User: The target is the DUF2187 domain-containing protein from Tetragenococcus halophilus.

Target sequence: MIQEKIHVGGLNFDKPKPTVSKKKGIKLGDICRAKSEMFSGWLRCEVVKLYQNAAMVKIIACRNPQDDVVQHELDDVAIVRIRDLTVLKEVS

Starting minibinder: GHHEHTKYRQVIMKKKDKSIRIRVRLAGLTITITFTYDPKTDSVTPIVEDGNRNITVDASPIPLDNEPVAINARIRVRQ

In silico complex, binder last:
Amino acid sequence: MIQEKIHVGGLNFDKPKPTVSKKKGIKLGDICRAKSEMFSGWLRCEVVKLYQNAAMVKIIACRNPQDDVVQHELDDVAIVRIRDLTVLKEVS
Amino acid sequence: GHHEHTKYRQVIMKKKDKSIRIRVRLAGLTITITFTYDPKTDSVTPIVEDGNRNITVDASPIPLDNEPVAINARIRVRQ
Repeated sequence: MIQEKIHVGGLNFDKPKPTVSKKKGIKLGDICRAKSEMFSGWLRCEVVKLYQNAAMVKIIACRNPQDDVVQHELDDVAIVRIRDLTVLKEVS
Repeated sequence: GHHEHTKYRQVIMKKKDKSIRIRVRLAGLTITITFTYDPKTDSVTPIVEDGNRNITVDASPIPLDNEPVAINARIRVRQ
């Protein structure tokens, strides 16, 4: 992953945010709504690890109860694309 | 009506390993699947060992970082 240093003018150039996704500002611990091709409905989840293009999330609840089986098969942990995450609350 | 059994797996592999093999129990079967990752196309190809035409595996990769890739897999058995 390339560091966020020398950027186009107007971008962040102070301290990098190593635990924050540059694409959506998603942070460790954020509560998110997620989509995944493995689930029929939306997931409510907590971000527990960030990668360059994805996040590992702990599934808190499935919107569609039929997805509870999938959640169980994955031991409540899923990897989802960052573009498929939406922060429900911004932690201050 | 026919019955379809589905199981989901998410597997992490390193791109340098080129392939990963898993075993899944579904519908009374033990299914062995080899996923081969092609770094040129960023694609994953599932192959069912001793494949049965009633077994379908769909797989898609999620690049994590430079080396690790997650594979989302759906395994279906139609009876």

Every structure and every effect on binding here comes from computation, and nothing is measured.

Consider Y8L in the binder. Does it raise, lower or preserve predicted binding?

Expert: It lowers predicted binding. On the binder's first strand, Tyr8 lies against target Met38 and Val70. Leucine keeps those contacts and adds a backbone hydrogen bond to target Glu73, but it probably covers this nonpolar patch less well than an aromatic ring. The starting design remains the incumbent, the best so far.

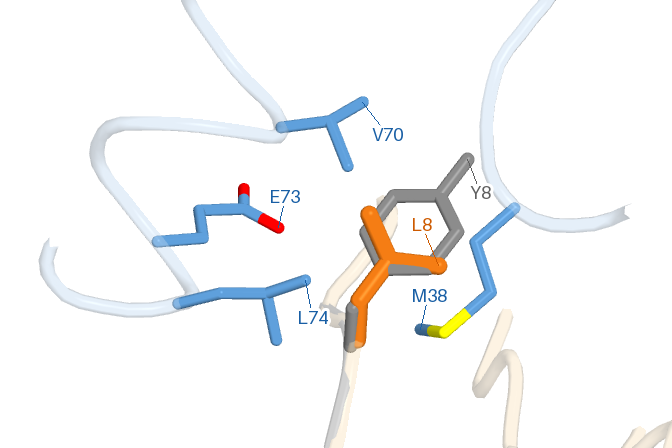
Y8L near target Met38, Val70 and Glu73, with the old side chain gray, the new one orange and target residues blue. Dashes in these pictures mark polar contacts in a single prediction; the description keeps to bonds found in a majority of the models.

User: Do K7H and A73M together weaken or strengthen the modelled grip?

Expert: They strengthen it in the model. Binder Lys7 rests against target Glu73, whereas histidine only grazes it. On the binder's sixth strand, Ala73 has no lasting target contact, and the longer methionine just reaches target Met38. Neighboring contacts rearrange too, so neither substitution can take the credit yet. This candidate becomes the incumbent, with both carried forward.

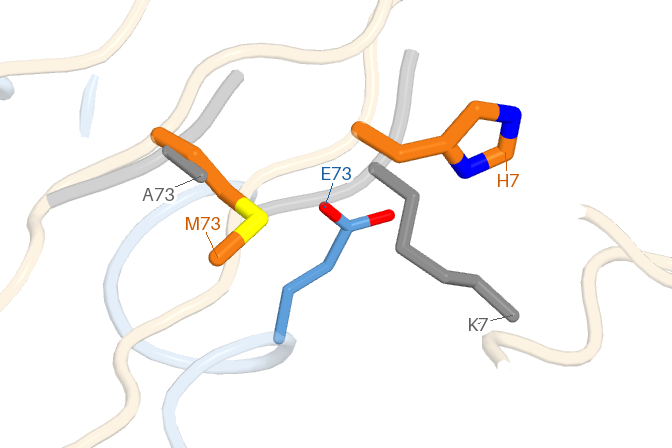
K7H and A73M, shown with target Glu73.

User: I only have budget for predicted improvements. Does I12Q qualify?

Expert: It doesn't; predicted binding goes down. Binder Ile12, on the first strand, sits against target Ile79. Glutamine merely brushes that residue and target Tyr51, and binder Arg9 loses its salt bridge to target Glu73. A polar amide is probably a poor partner for this hydrophobic surface, so Ile12 stays.

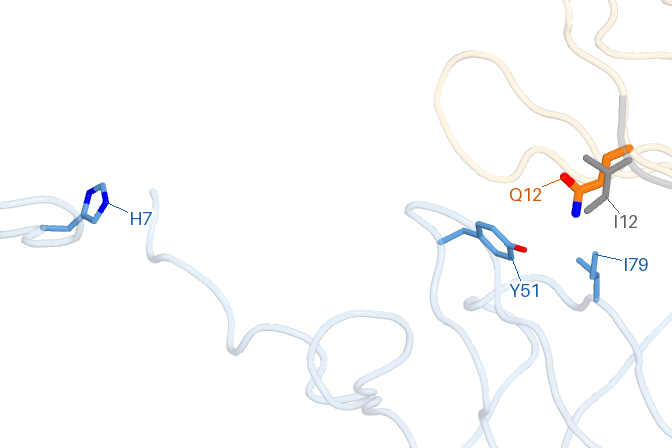
I12Q with target Tyr51 and Ile79.

User: What verdict would you give P68E?

Expert: Favorable; computed binding goes up. Binder Pro68, on the sixth strand, makes no persistent contact, and glutamate only skims target Tyr51. Binder Asp65 even loses its close contact with that tyrosine and its hydrogen bond to the backbone of target Gln52. The contacts don't explain the gain, though removing proline may suit the strand. Glu68 joins the incumbent.

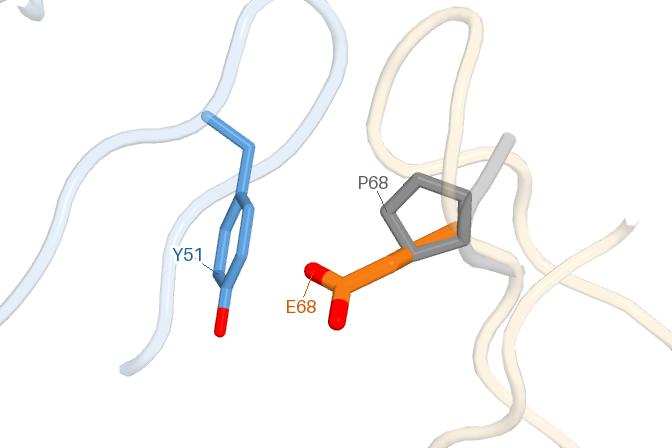
P68E with target Tyr51.

User: Consider the reversion H7K. Does it raise, lower or preserve predicted binding?

Expert: It preserves predicted binding. Either side chain only grazes target Glu73, and the salt bridge from binder Arg9 to that glutamate disappears. Since restoring lysine costs little, binder Met73 may account for the earlier paired gain, although the background now includes Glu68. The incumbent keeps His7.

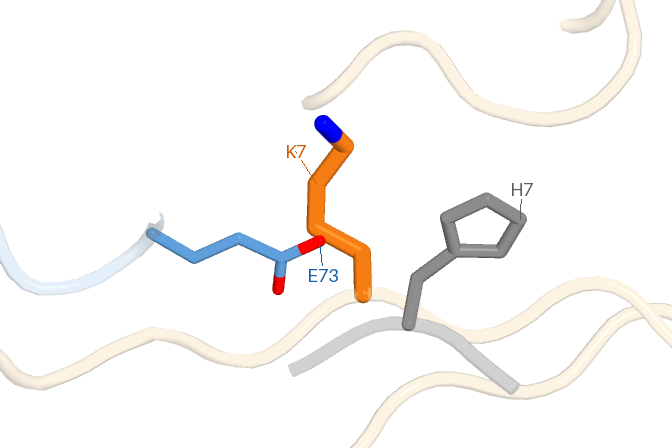
H7K with target Glu73.

User: Does I62L weaken or strengthen the modelled grip?

Expert: Neither; the modelled grip is essentially unchanged. Binder Ile62, on the fifth strand, leans on target Ile79 and Arg81, and leucine adds target Val80. Binder His7 gains a hydrogen bond to target Glu73, while binder Pro61 loses its backbone bond to target Arg81. Two nonpolar side chains of equal size seem interchangeable here. Ile62 is retained.

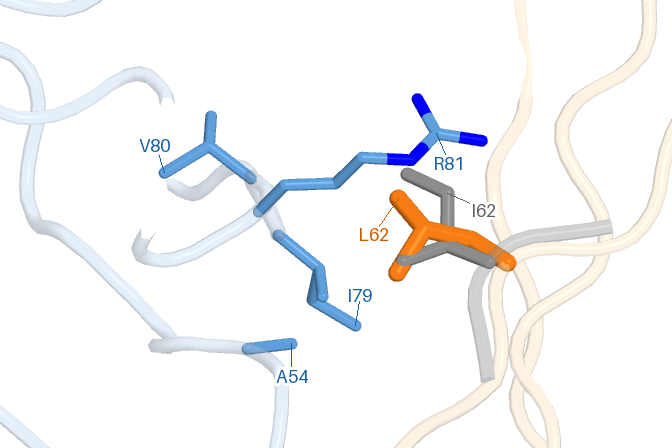
I62L with target Ile79, Val80 and Arg81.

User: Would D65W with N66I qualify for my budget?

Expert: It wouldn't; predicted binding falls sharply. In the incumbent, binder loop residues Asp65 and Asn66 lightly touch the target loop around Gln52. The candidate has no reliably modelled position on the target, so its contacts can't be read. Two hydrophobic replacements may upset a polar loop, but their effects can't be separated. Neither is kept.

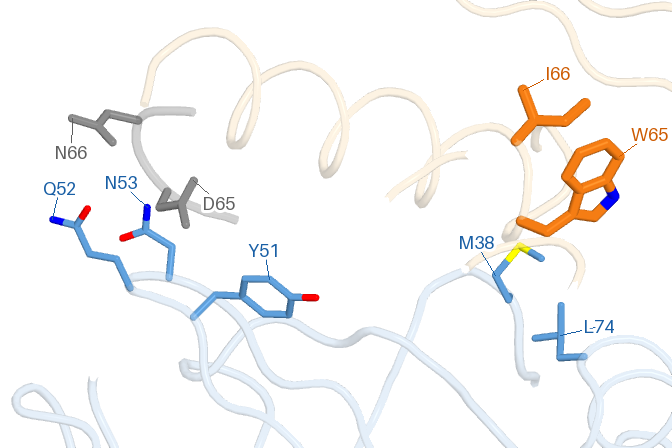
D65W and N66I overlaid on the earlier design's pose, with target Tyr51, Gln52 and Asn53.

User: What is your verdict on Y8F?

Expert: Neutral; computed binding is flat. Phenylalanine keeps binder Tyr8's contacts with target Met38 and Val70 and its backbone hydrogen bond to target Glu73, though it no longer presses against that glutamate. Alongside the leucine result, this suggests that the ring matters and the hydroxyl is dispensable. The incumbent stands.

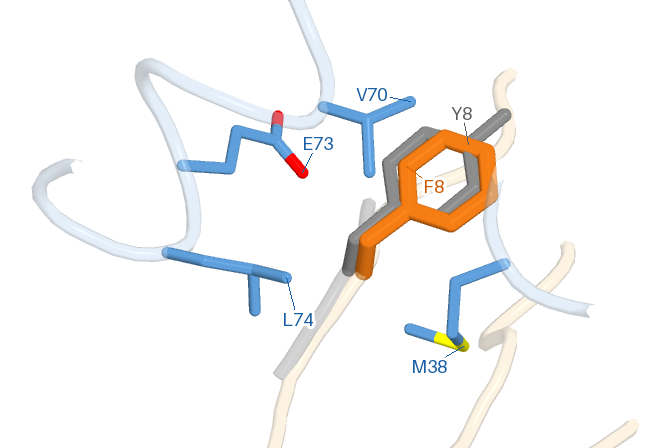
Y8F with target Met38, Val70 and Glu73.

User: Consider R9N with D65L. Do they raise, lower or preserve predicted binding?

Expert: They lower it greatly in the prediction. Binder Arg9 forms a salt bridge with target Glu73, which neutral asparagine cannot replace. Binder Leu65 settles against target Tyr51 and Gln52, but the pose shifts and binder Leu64 loses its backbone hydrogen bond to target Asn53. Either substitution could be responsible, and both are dropped.

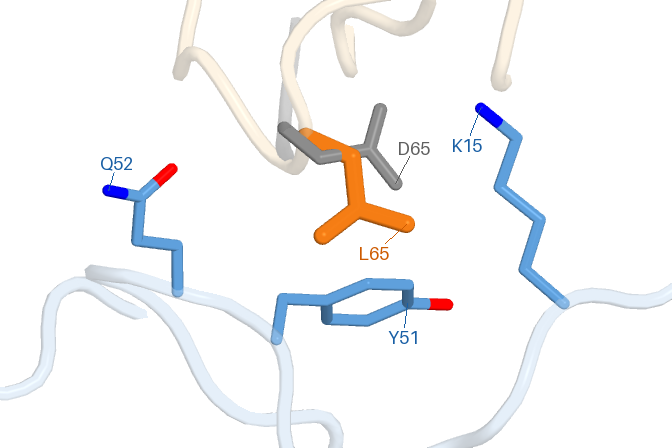
D65L with target Tyr51 and Gln52.

User: Do T6H and I62W weaken or strengthen the modelled grip?

Expert: They weaken it severely in the model. Binder position 6 only brushes target Glu73, before and after. Trp62 meets target Val80 and Arg81 but gives up Ile79, and binder Pro61 loses its backbone bond to target Arg81. Tryptophan may be too bulky here, although leucine loses that bond harmlessly and His6 is not tried alone. The incumbent holds.

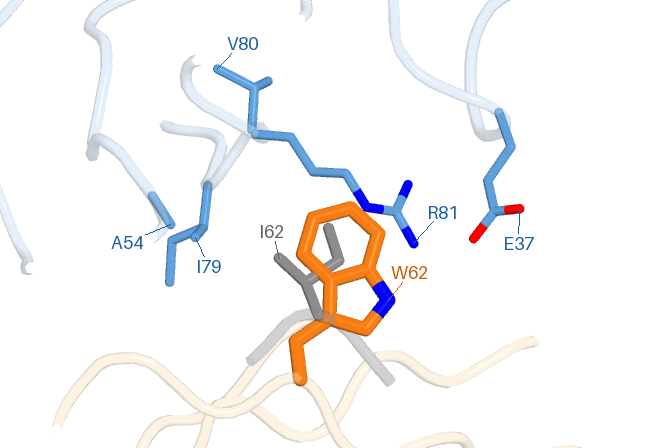
I62W with target Ile79, Val80 and Arg81.

User: Does L64S earn a place in my budget?

Expert: It doesn't; predicted binding drops steeply. Binder Leu64, in a loop, rests against target Tyr51 while its backbone hydrogen-bonds to the backbone of target Gln52 and Asn53. Serine keeps all of these, so the contacts alone don't explain the drop. A small polar side chain probably buries too little nonpolar surface. Leu64 stays.

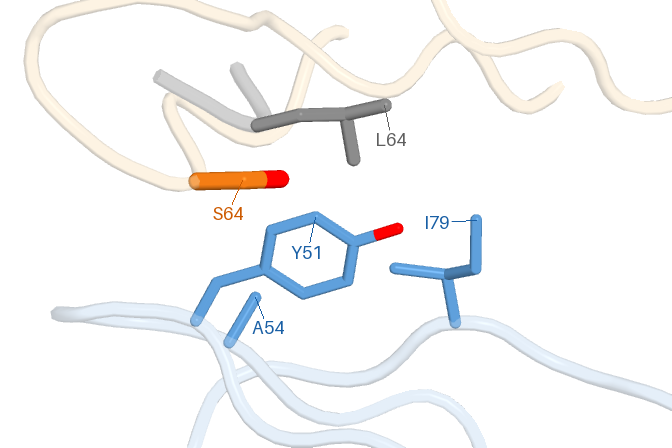
L64S with target Tyr51, Ala54 and Ile79.

User: What verdict would you give L64V?

Expert: Neutral; predicted binding holds level. Valine keeps the backbone bonds and the contact with target Tyr51, and also meets target Ala54. Binder Ile12 gains that tyrosine, while binder Ile62 loses target Ile79. A shorter side chain appears acceptable if it is still branched and nonpolar. The incumbent is unchanged.

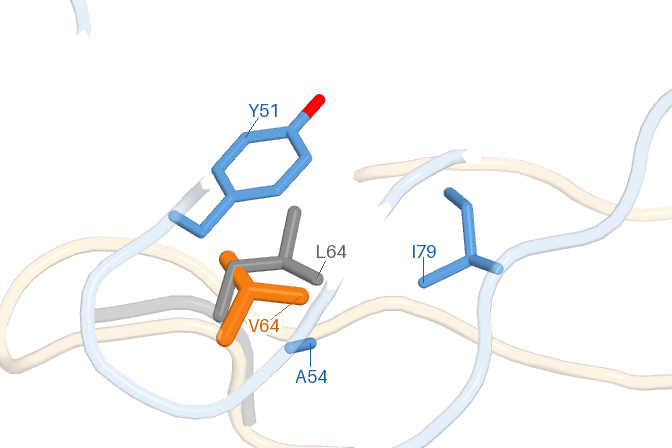
L64V with target Tyr51, Ala54 and Ile79.

User: Consider N66H. Does it raise, lower or preserve computed binding?

Expert: It preserves computed binding. Asparagine and histidine at this binder loop position both make only glancing contact with target Gln52. The site seems peripheral enough to accept another polar residue. Asn66 remains.

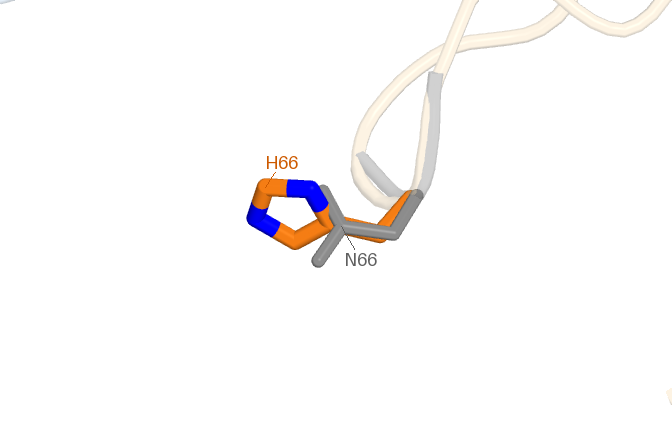
N66H, with no target residue close enough to be drawn.

User: Do Y8F and L64E weaken or strengthen the modelled grip?

Expert: They weaken the modelled grip greatly. Binder Phe8 keeps tyrosine's contacts and is neutral alone, which points to Glu64. Glutamate retains the backbone bonds and reaches target Ala54 and Ile79 as well as Tyr51, but putting a charge against that nonpolar surface probably costs it favorable contact with water. The candidate is set aside.

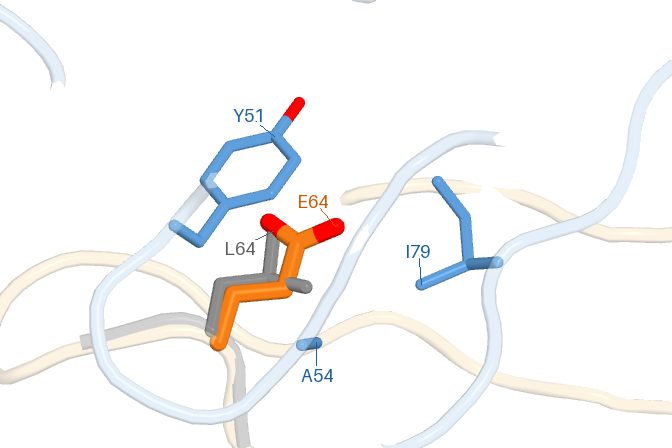
L64E with target Tyr51, Ala54 and Ile79.

User: Does D65H with A70E qualify as a predicted improvement?

Expert: It doesn't; predicted binding is much weaker. Binder His65 lies more closely against target Tyr51 than aspartate does. On the sixth strand, binder Ala70 contacts target Ile79, and glutamate brings a charge to that same hydrophobic spot. That mismatch is a plausible cause, but so is losing Asp65. Neither substitution is carried forward.

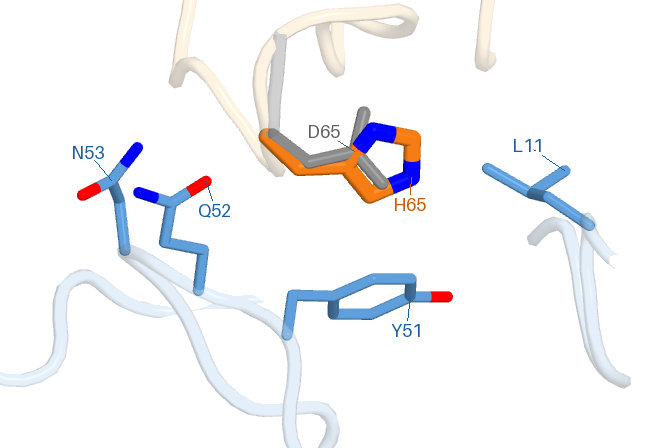
D65H with target Tyr51, Gln52 and Asn53.

User: What is your verdict on L64F?

Expert: Strongly unfavorable; computed binding goes far down. Phenylalanine keeps the backbone bonds and spreads from target Tyr51 onto Ala54 and Ile79. However, the pose shifts, parting binder Ile12 from target Ile79 and binder Gln10 from target Ala78. Given the serine, valine and glutamate results, this site seems to need moderate size as well as hydrophobicity. Leu64 is kept.

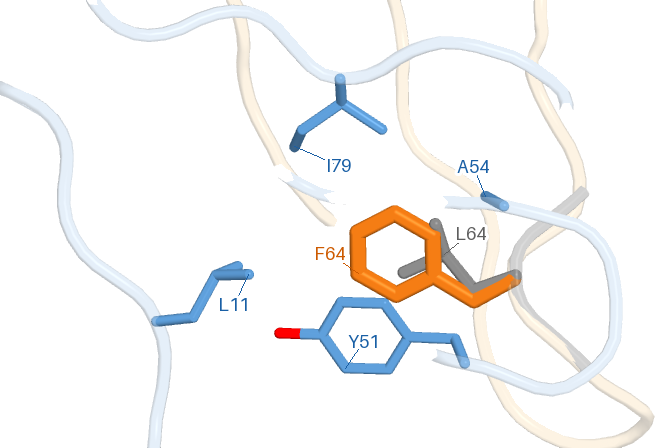
L64F with target Tyr51, Ala54 and Ile79.

User: Consider Y8W. Does it raise, lower or preserve predicted binding?

Expert: It raises predicted binding. Tryptophan keeps target Met38, Val70 and the backbone bond to Glu73, and trades close contact with Glu73 for Glu37. Binder His7 gains a hydrogen bond to target Glu73, and binder Asn72 draws against target Glu37. The broader ring system probably covers the patch better, fitting the weaker leucine and neutral phenylalanine results. Trp8 enters the incumbent.

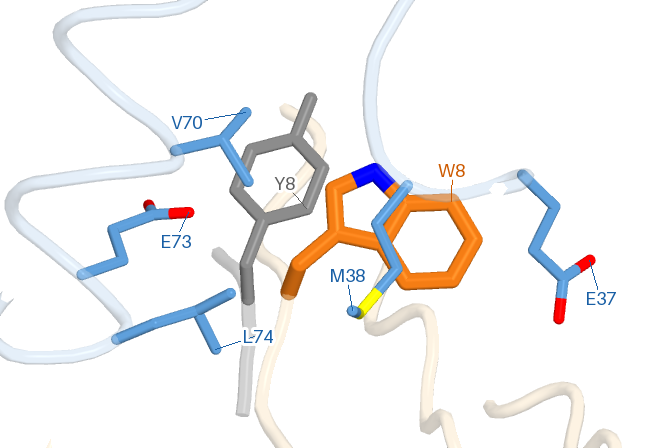
Y8W with target Glu37, Met38, Val70 and Glu73.

User: Does N72L weaken or strengthen the modelled grip?

Expert: Neither; the modelled grip is about the same. Binder Asn72, on the sixth strand, touches target Glu37 and Met38 and hydrogen-bonds to the glutamate. Leucine keeps the contacts without the bond, while binder Gln10 gains target Leu74, Ala78 and a hydrogen bond to the Val77 backbone. These changes may offset each other. Asn72 stays.

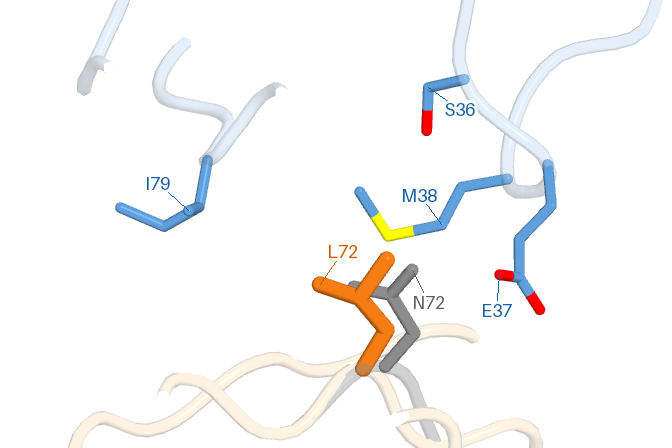
N72L with target Glu37 and Met38.

User: Would Q10Y with D65R qualify for my budget?

Expert: It wouldn't; predicted binding falls a long way. On the first strand, binder Gln10 hydrogen-bonds to the backbone of target Ile79. Tyrosine lies against target Val77 and Ile79 without that bond. Binder Arg65 reverses the aspartate's charge and rests on target Tyr51. Binder Ile12 loses target Ile79, and binder Leu64 loses its bond to target Asn53. The blame can't be divided, and the incumbent stands.

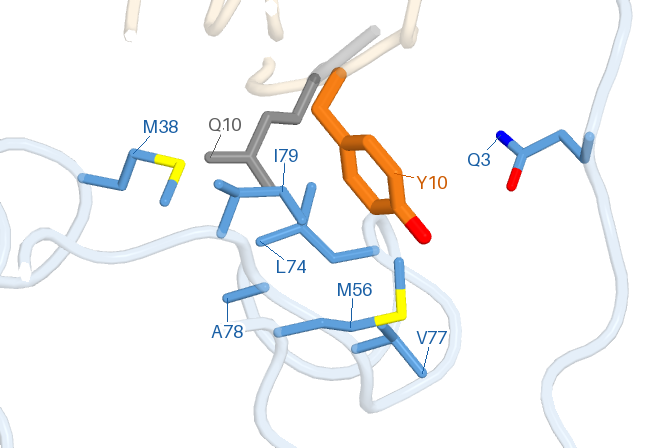
Q10Y with target Val77, Ala78 and Ile79.

User: Which design is best overall?

Expert: The one carrying K7H, Y8W, P68E and A73M. It is predicted to bind far better than the start, with a confidently modelled interface.

Final sequence: GHHEHTHWRQVIMKKKDKSIRIRVRLAGLTITITFTYDPKTDSVTPIVEDGNRNITVDASPIPLDNEEVAINMRIRVRQ

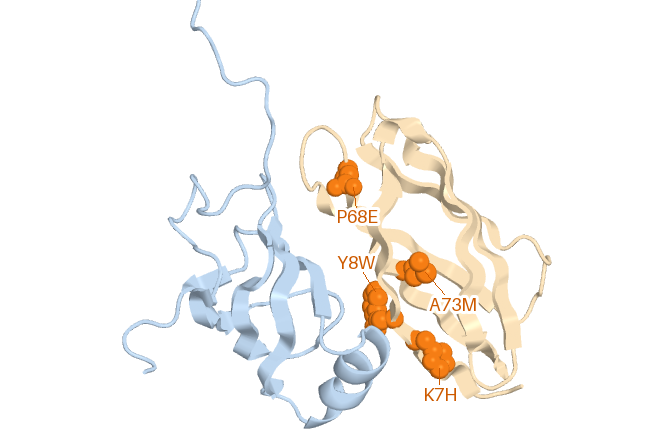
The final complex, with the target pale blue, the binder pale orange and side chains that differ from the start as orange spheres.

User: What does this target want from a binder?

Expert: The predictions favor a broad aromatic ring at binder position 8, over target Met38 and Val70, with tryptophan the best tried. Around target Ile79 and Tyr51, they favor medium-sized aliphatic side chains on the binder: isoleucine at 12, isoleucine or leucine at 62, and leucine or valine at 64, whose backbone pairs with target Gln52 and Asn53.

Binder Gln10 supplies a hydrogen bond to the target Ile79 backbone, and binder Ala70 fits against that residue. Binder Ser60 and Asn72 bond to target Glu37, although leucine serves about equally at 72. Binder Glu68 and perhaps Met73 help for reasons the contacts leave unclear, while positions 7 and 66 tolerate the polar swaps tried.

The predictions argue against leucine at binder position 8, glutamine at 12, and serine, glutamate or phenylalanine at 64. Tryptophan at 62, tyrosine at 10, glutamate at 70 and any replacement of Asp65 are also suspect, but each appears only in a pair. Above all, the predictions favor matching size and polarity to each patch, since extra contacts alone often bring no gain.